How does a nanobody grip a helical surface where greasy side chains lie among charged ones, next to a polar loop? Covering hydrocarbon is generally favorable, but any polar group buried along the way needs a partner to replace the water it loses. That is the problem posed by this site on a cytoplasmic protein from Thermodesulfobacteriota.

The target: MKKNRTAIFAFKGNPICFVHVLLNAIDLHEKKAEVKIILEGEATKLIAELRKSEHSLHVLYEKAKELNLIDAVCRACAMKMGVLEVAETEGFRIADDMKGHAGMAPYLAQGYEIITL

The starting nanobody: QVQLVESGGGLVQAGGSLRLSCAASGFTLSPQPNWWYRQAPGKEREWVAAIIPIGDRIWYADSVKGRFTISRDNAKNTVYLQMNSLKPEDTAVYYCNVFDMEATTDQYYYWGQGTQVTVSA

The two are predicted to dock like this:
Amino acid sequence: MKKNRTAIFAFKGNPICFVHVLLNAIDLHEKKAEVKIILEGEATKLIAELRKSEHSLHVLYEKAKELNLIDAVCRACAMKMGVLEVAETEGFRIADDMKGHAGMAPYLAQGYEIITL
Amino acid sequence: QVQLVESGGGLVQAGGSLRLSCAASGFTLSPQPNWWYRQAPGKEREWVAAIIPIGDRIWYADSVKGRFTISRDNAKNTVYLQMNSLKPEDTAVYYCNVFDMEATTDQYYYWGQGTQVTVSA
Repeated sequence: MKKNRTAIFAFKGNPICFVHVLLNAIDLHEKKAEVKIILEGEATKLIAELRKSEHSLHVLYEKAKELNLIDAVCRACAMKMGVLEVAETEGFRIADDMKGHAGMAPYLAQGYEIITL
Repeated sequence: QVQLVESGGGLVQAGGSLRLSCAASGFTLSPQPNWWYRQAPGKEREWVAAIIPIGDRIWYADSVKGRFTISRDNAKNTVYLQMNSLKPEDTAVYYCNVFDMEATTDQYYYWGQGTQVTVSA
């Protein structure tokens, strides 16, 4: 199996952008690649939106959670977007290693290729 | 303009079957994600079945696995939900939904108006 490690840092809160994050992460996972999603910036607010069963992306979001593809939520960003408590209730790891933000450096140190969306 | 029109709902006795259709116009269903959702009175809308553009994956909610089948006819631009072994708990308004992954406007997903399914004991 080819050794691929991808960390997708999702910044944009636009569902049109985020659907591509979810589909690519699920596709990579199905093809046996190692993939992680890190929620940053405005994308953190999607936690509160996509957990609702009536959102059209809900099923993709729940699948990504079931597969443990969402690796971390940025603490500072989640606080700014008002969703930190939701992220904690959902059981996400809250990352704050870069002065309260989720840093890319730990993923680079582990051999991940960084993709931002 | 995009329209999704569901049909095929009705009243059926427990154990019966119905076939729902969702015909799309102004929008091509393939290869976009297509979903069936349902909403029972006083409850939140919940997803039921999905056809996903990842290797033609099909997903079902646990409550309907083995009883419901989603399919799509690309030539007719229509998605279907075959519902077998119906239970009173399946009583709900059923909606189809599509997400436009290529939207260039702020309109990126569409709901139909729904079709009522009522399952009597």

Every structure and binding effect described here is a computational prediction, not a measurement. Numbering runs sequentially along each chain, without an antibody scheme, and residues belong to the binder unless assigned to the target. Each round mutates the reference, the best design so far.

If Phe99 to Gln and Ala103 to Arg are made in CDR3, is the result a stronger or weaker binder? Far weaker, by prediction. Phe99 lies against target Pro15, Ile16, Val19 and Leu57, and Ala103 against target Ile16. The variant has no reliable pose, so its contacts are unknown, but polar side chains are plausibly a poor match for this hydrophobic patch. The starting design remains the reference.

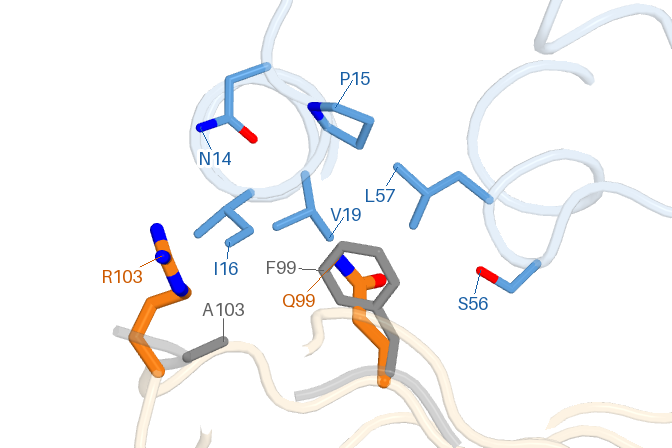
Phe99 to Gln and Ala103 to Arg, overlaid on the reference pose, with old side chains gray, new ones orange, and target Pro15, Ile16, Val19 and Leu57 blue. These views use one predicted model apiece and draw its polar contacts as dashes; a bond that most other predictions lack is treated as absent in the text.

Are Asn97 to Gln and Tyr109 to Gln, both in CDR3, an improvement or a regression? A predicted improvement, and the variant becomes the reference. Both positions touch target Ser56 before and after, but Gln109 adds a hydrogen bond to it. A flexible amide seems a good partner for this small polar loop residue.

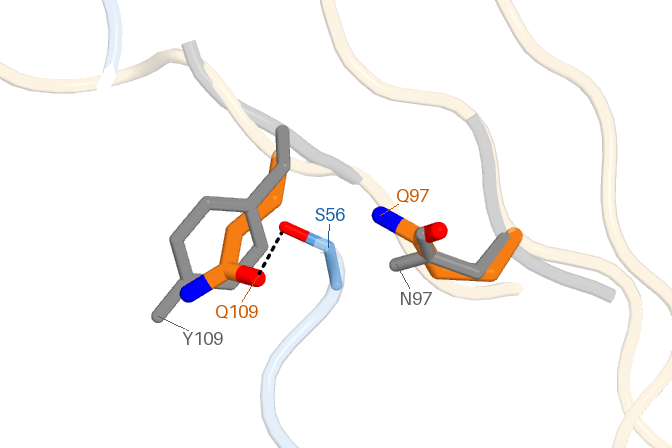
Asn97 to Gln and Tyr109 to Gln beside target Ser56.

Are Pro33 to Phe, Trp35 to Gln and Tyr108 to Trp bad news for binding? No, predicted binding rises, and all three are kept. In CDR1, Pro33 has no steady contact, whereas Phe33 reaches target Leu57, Val59 and Leu60. Gln35 trades tryptophan's packing against target Ser56, Val59 and Leu60 for a hydrogen bond to that serine's backbone. The pair may be dividing the hydrophobic and polar work, though no mutation can be credited alone. In CDR3, Trp108 covers target Pro15 and Ile16 as tyrosine does.

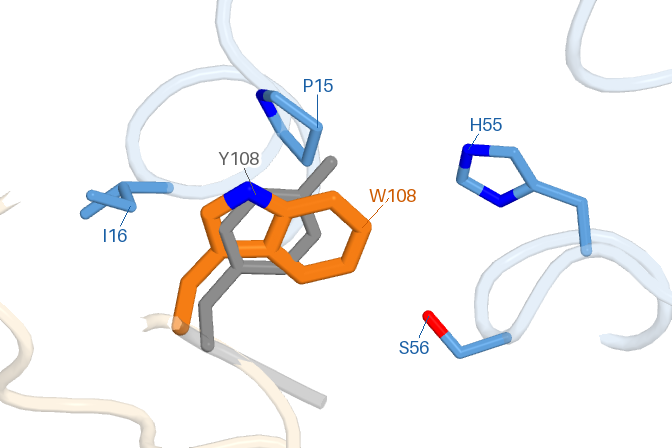
Tyr108 to Trp beside target Pro15, Ile16, His55 and Ser56.

Would Ile54 to Ala with Phe99 to Ser make a stronger or weaker binder? A far weaker one is predicted, so the reference stands. In CDR2, Ile54 touches target Leu23 and Asp27, while Phe99 covers the patch around target Val19. The variant cannot be placed with confidence; presumably these small side chains leave too much surface uncovered.

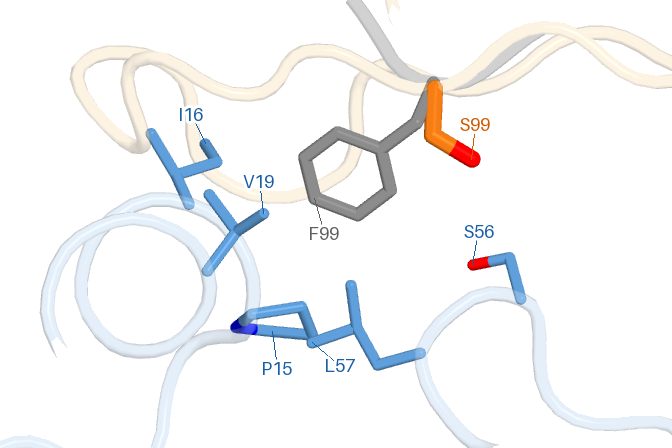
Phe99 to Ser, overlaid on the reference pose, with target Pro15, Ile16, Val19 and Leu57.

Is Ile52 to Leu with Arg57 to Tyr, both in CDR2, an improvement or a regression? A computed regression, and neither is kept. Position 52 shifts from target Leu60 to Leu23, which Pro53 stops touching. Tyr57 hydrogen-bonds to target Asp27 and rests against Glu30, but arginine forms salt bridges with both. Losing positive charge beside these acids may be part of the cost.

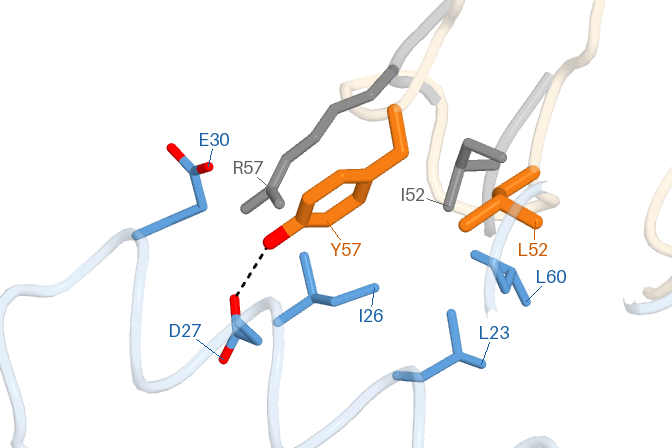
Ile52 to Leu and Arg57 to Tyr among target Leu23, Asp27, Glu30 and Leu60.

Do Trp59 to Glu and Trp108 to His spell trouble? Yes, predicted binding suffers greatly, and both are discarded. His108 still meets target Pro15 and Ile16. In CDR2, however, Trp59 spans target Ile26, Val59, Leu60 and Lys63, while Glu59 only grazes the valine and lysine. Arg57 also ends up near that lysine's like charge. The lost aromatic surface at position 59 is the likelier culprit.

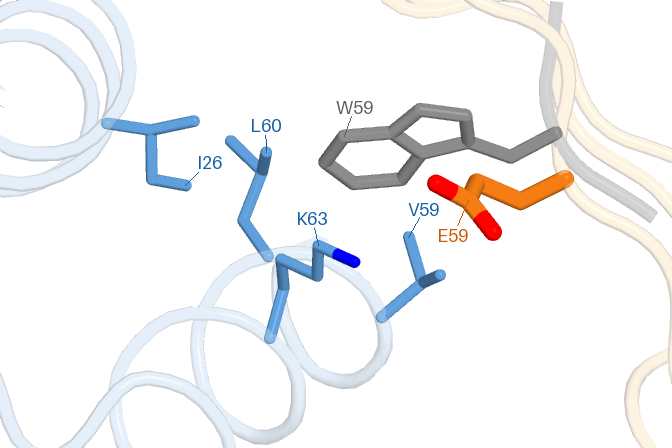
Trp59 to Glu beside target Ile26, Val59, Leu60 and Lys63.

With Asn34 to Met in CDR1 and Thr105 to Ser in CDR3, is binding stronger or weaker? Stronger, as modelled, and both enter the reference. Position 34 has no steady target contact either way, and Ser105 loses threonine's faint touch on target Ile16, so direct contacts do not explain the gain. In the framework, Arg45 gains a salt bridge to target Glu54, and Tyr37 moves its hydrogen bond from the backbone of target His55 to that of Ser53. The effect may be indirect.

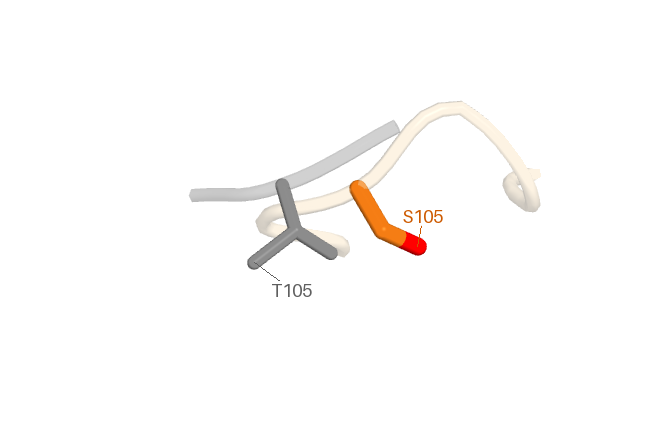
Thr105 to Ser, with no target residue close enough to draw.

Do Phe33 to Gln and Ile52 to Pro improve on the reference or fall behind it? They fall far behind in the prediction and are dropped. In the reference, Phe33 now contacts target Val19, Val59 and Leu60, and Ile52 shares that leucine. No dependable pose emerges for the variant. Glutamine probably suits this greasy surface poorly, and proline may distort CDR2.

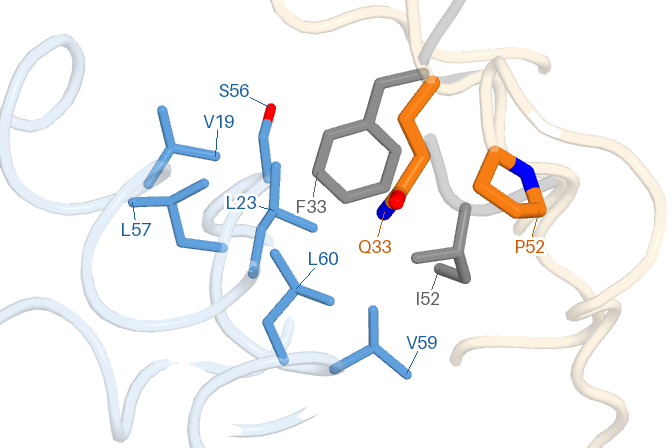
Phe33 to Gln and Ile52 to Pro, overlaid on the reference pose, with target Val19, Val59 and Leu60.

Is Arg57 to Asn with Trp59 to Met bad news? Yes, computed binding weakens, and the reference holds. Asn57 loses the salt bridge to target Glu30, and Met59 retains only target Val59 from tryptophan's broad footprint. Arg45 also loses its bridge to target Glu54. Both lost charge pairing and reduced packing could contribute.

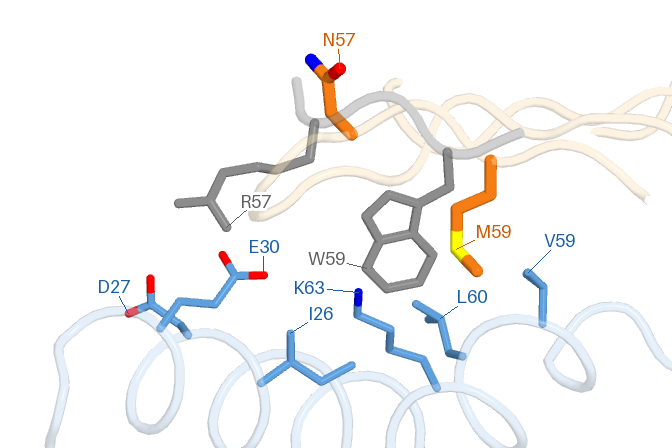
Arg57 to Asn and Trp59 to Met near target Ile26, Glu30, Val59 and Lys63.

If Asp56 to Gly, Trp59 to Tyr and Ser105 to Thr are made, is the binder stronger or weaker? Neither; predicted binding is comparable, and the reference is unchanged. Binder positions 56 and 105 make no lasting contact before or after. Tyr59 keeps target Val59 and Lys63 while releasing Ile26 and Leu60, suggesting that a smaller aromatic ring can suffice.

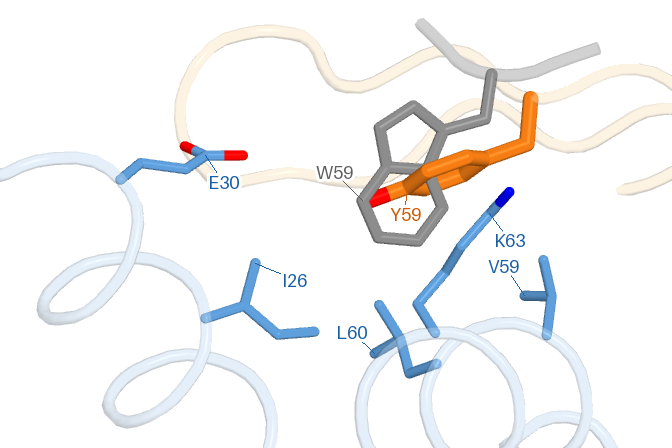
Trp59 to Tyr beside target Ile26, Val59, Leu60 and Lys63.

Is Ile54 to Gln with Trp59 to Tyr an improvement or a regression? Neither; it is modelled as on par and is not adopted. Tyr59 again holds target Val59 and Lys63, while Gln54 gives up isoleucine's contacts with target Leu23, Ile26 and Asp27. Those contacts appear dispensable here, which points toward Phe99 to Ser as the larger problem in the fourth round.

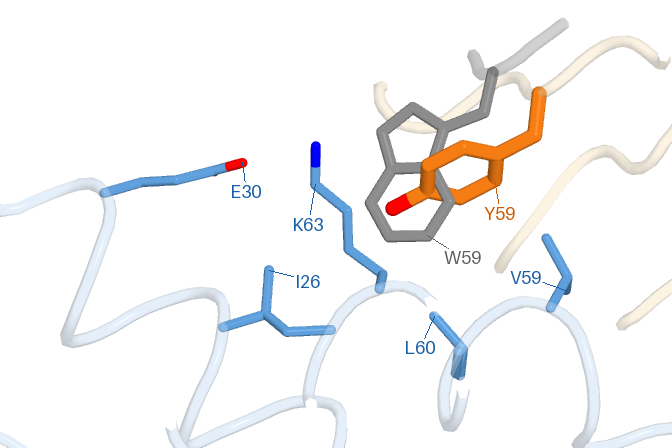
Trp59 to Tyr with target Ile26, Glu30, Val59, Leu60 and Lys63.

Do Phe33 to Ile and Phe99 to Leu hurt? Yes, binding is expected to suffer, so both rings stay. Ile33 touches target Leu23 instead of Val19, Val59 and Leu60. Leu99 keeps only target Ser56, leaving Pro15, Ile16, Val19 and Leu57. Both replacements are hydrophobic, so size and shape seem to matter too.

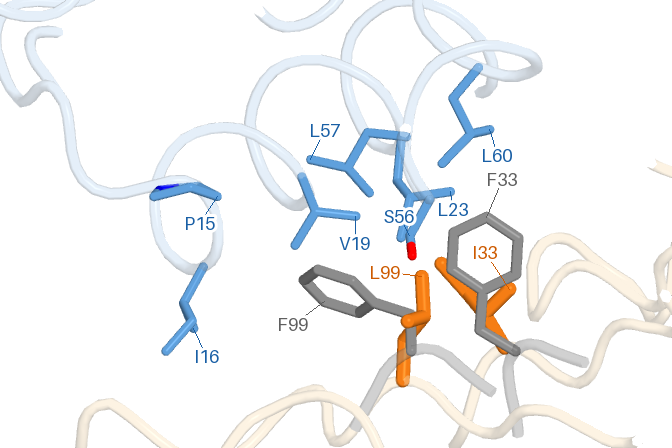
Phe33 to Ile and Phe99 to Leu among target Val19, Leu23, Ser56 and Leu60.

Would Phe33 to Leu with Phe99 to Leu bind more strongly or more weakly? More weakly, by prediction, and the pair is set aside. Leu33 retains just target Leu60, and Leu99 just target Leu57. Met101 gains a backbone hydrogen bond to target His20, apparently too little compensation, while framework Glu44 approaches the like charge of target Glu54. Branched side chains seem unable to match the reach of the flat rings.

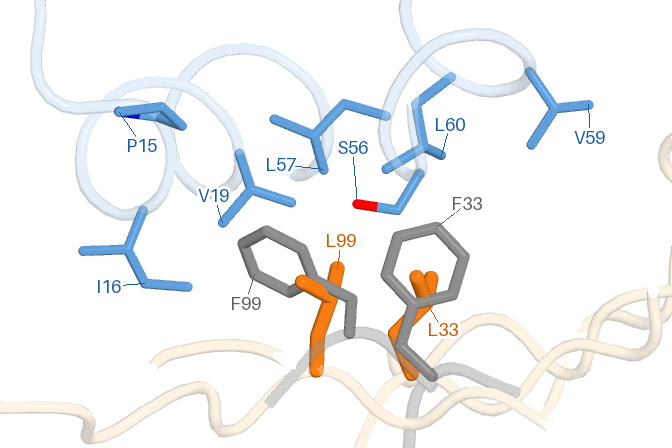
Phe33 to Leu and Phe99 to Leu among target Val19, Leu57, Val59 and Leu60.

Are Gln32 to Asn and Gln97 to Asn a step forward or back? A predicted step back, so both glutamines remain. Position 32 has no steady contact in either form. Gln97 by now hydrogen-bonds to target Ser56 and the backbone of target Glu54, whereas Asn97 merely brushes the serine. The same amide, one carbon shorter, probably cannot reach those partners.

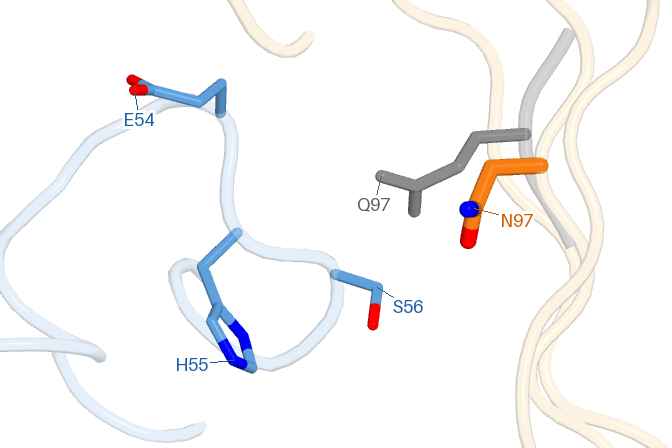
Gln97 to Asn beside target Glu54, His55 and Ser56.

Are Phe33 to Trp and Arg57 to Lys bad news for binding? Yes, modelled binding falls, and neither is retained. Lys57 preserves the salt bridge to target Glu30. Trp33 keeps target Val19 and Leu60 and exchanges Val59 for Leu57. Pro53 and Ile54 lose some packing, but similar losses are tolerated in earlier rounds, so the contacts offer no clear explanation.

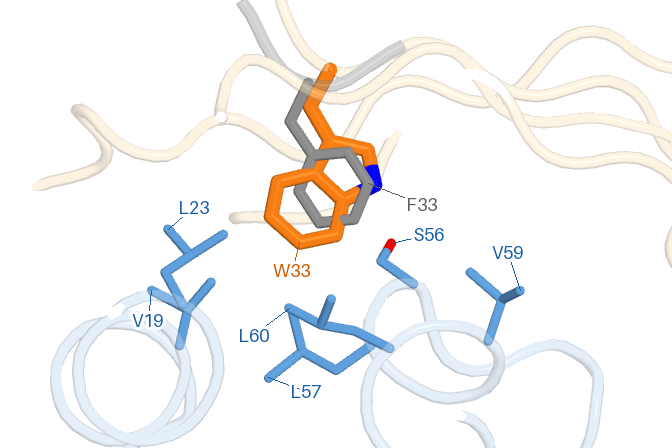
Phe33 to Trp among target Val19, Leu57, Val59 and Leu60.

Does Phe33 to Gly with Phe99 to Ile give a stronger or weaker binder? A far weaker one in the prediction, leaving the reference in place. The variant finds no convincing pose. Glycine has no side chain to offer target Val19, Val59 and Leu60, and losing the ring at position 99 as well probably strips the interface of its hydrophobic center.

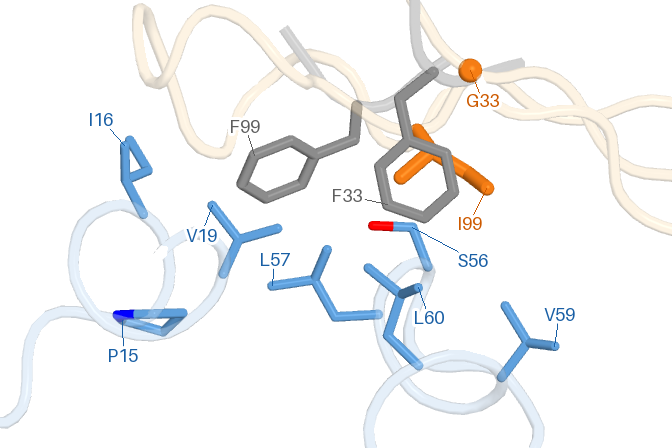
Phe33 to Gly and Phe99 to Ile, overlaid on the reference pose, with target Ile16, Val19, Leu57 and Leu60.

Are Ile54 to Val, Val98 to Ile and Phe99 to Ile an improvement or a regression? A computed regression, and none is carried forward. Val54 keeps target Leu23 and Asp27 but loses Ile26, and Ile98 loses a marginal touch on target Ser56. Ile99 reaches only target Leu57 out of phenylalanine's whole patch, which is the most plausible cause.

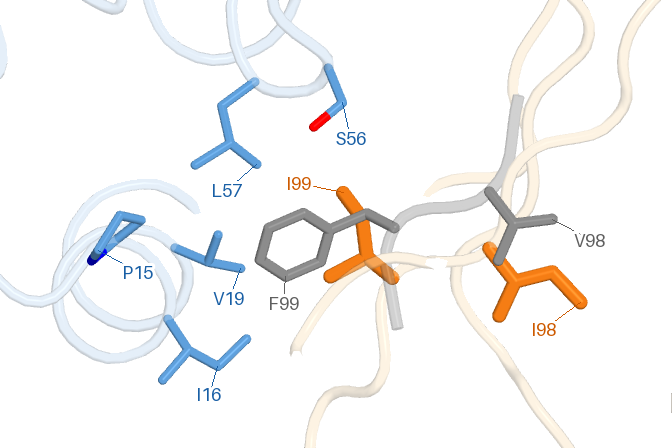
Val98 to Ile and Phe99 to Ile near target Pro15, Ile16, Val19, Ser56 and Leu57.

The best design is the reference set in the seventh round, predicted to bind far better than the start. It carries Pro33 to Phe, Asn34 to Met, Trp35 to Gln, Asn97 to Gln, Thr105 to Ser, Tyr108 to Trp and Tyr109 to Gln.

Its sequence: QVQLVESGGGLVQAGGSLRLSCAASGFTLSPQFMQWYRQAPGKEREWVAAIIPIGDRIWYADSVKGRFTISRDNAKNTVYLQMNSLKPEDTAVYYCQVFDMEATSDQWQYWGQGTQVTVSA

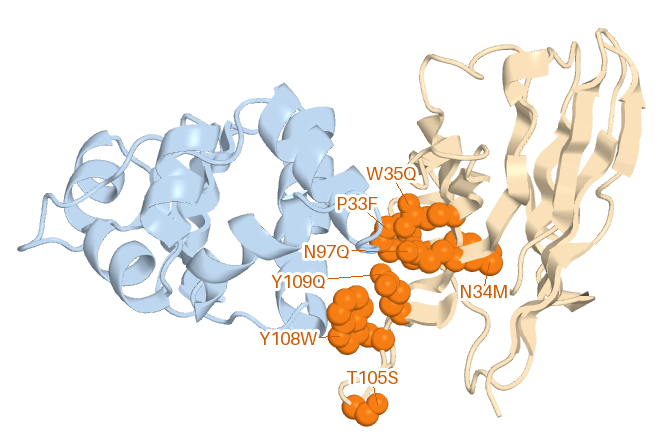
The final complex, with the target pale blue, the binder pale orange and the side chains that differ from the start as orange spheres.

What, then, does this target want? Because the mutations come in groups, each position's role is an inference. The predictions favor phenylalanine at binder positions 33 and 99, together covering target Pro15, Ile16, Val19, Leu57, Val59 and Leu60, flanked by Trp108, Ile52 and either tryptophan or tyrosine at 59. They favor glutamines at 35, 97 and 109 to hydrogen-bond with the loop around target Ser56, and the best design pairs Arg57 and Arg45 with target Glu30 and Glu54, respectively. Binder positions 54 and 56 appear more forgiving. The predictions argue against small, polar or branched replacements for the two phenylalanines, a nonaromatic residue at 59, a shorter amide at 97, and giving up arginine at 57.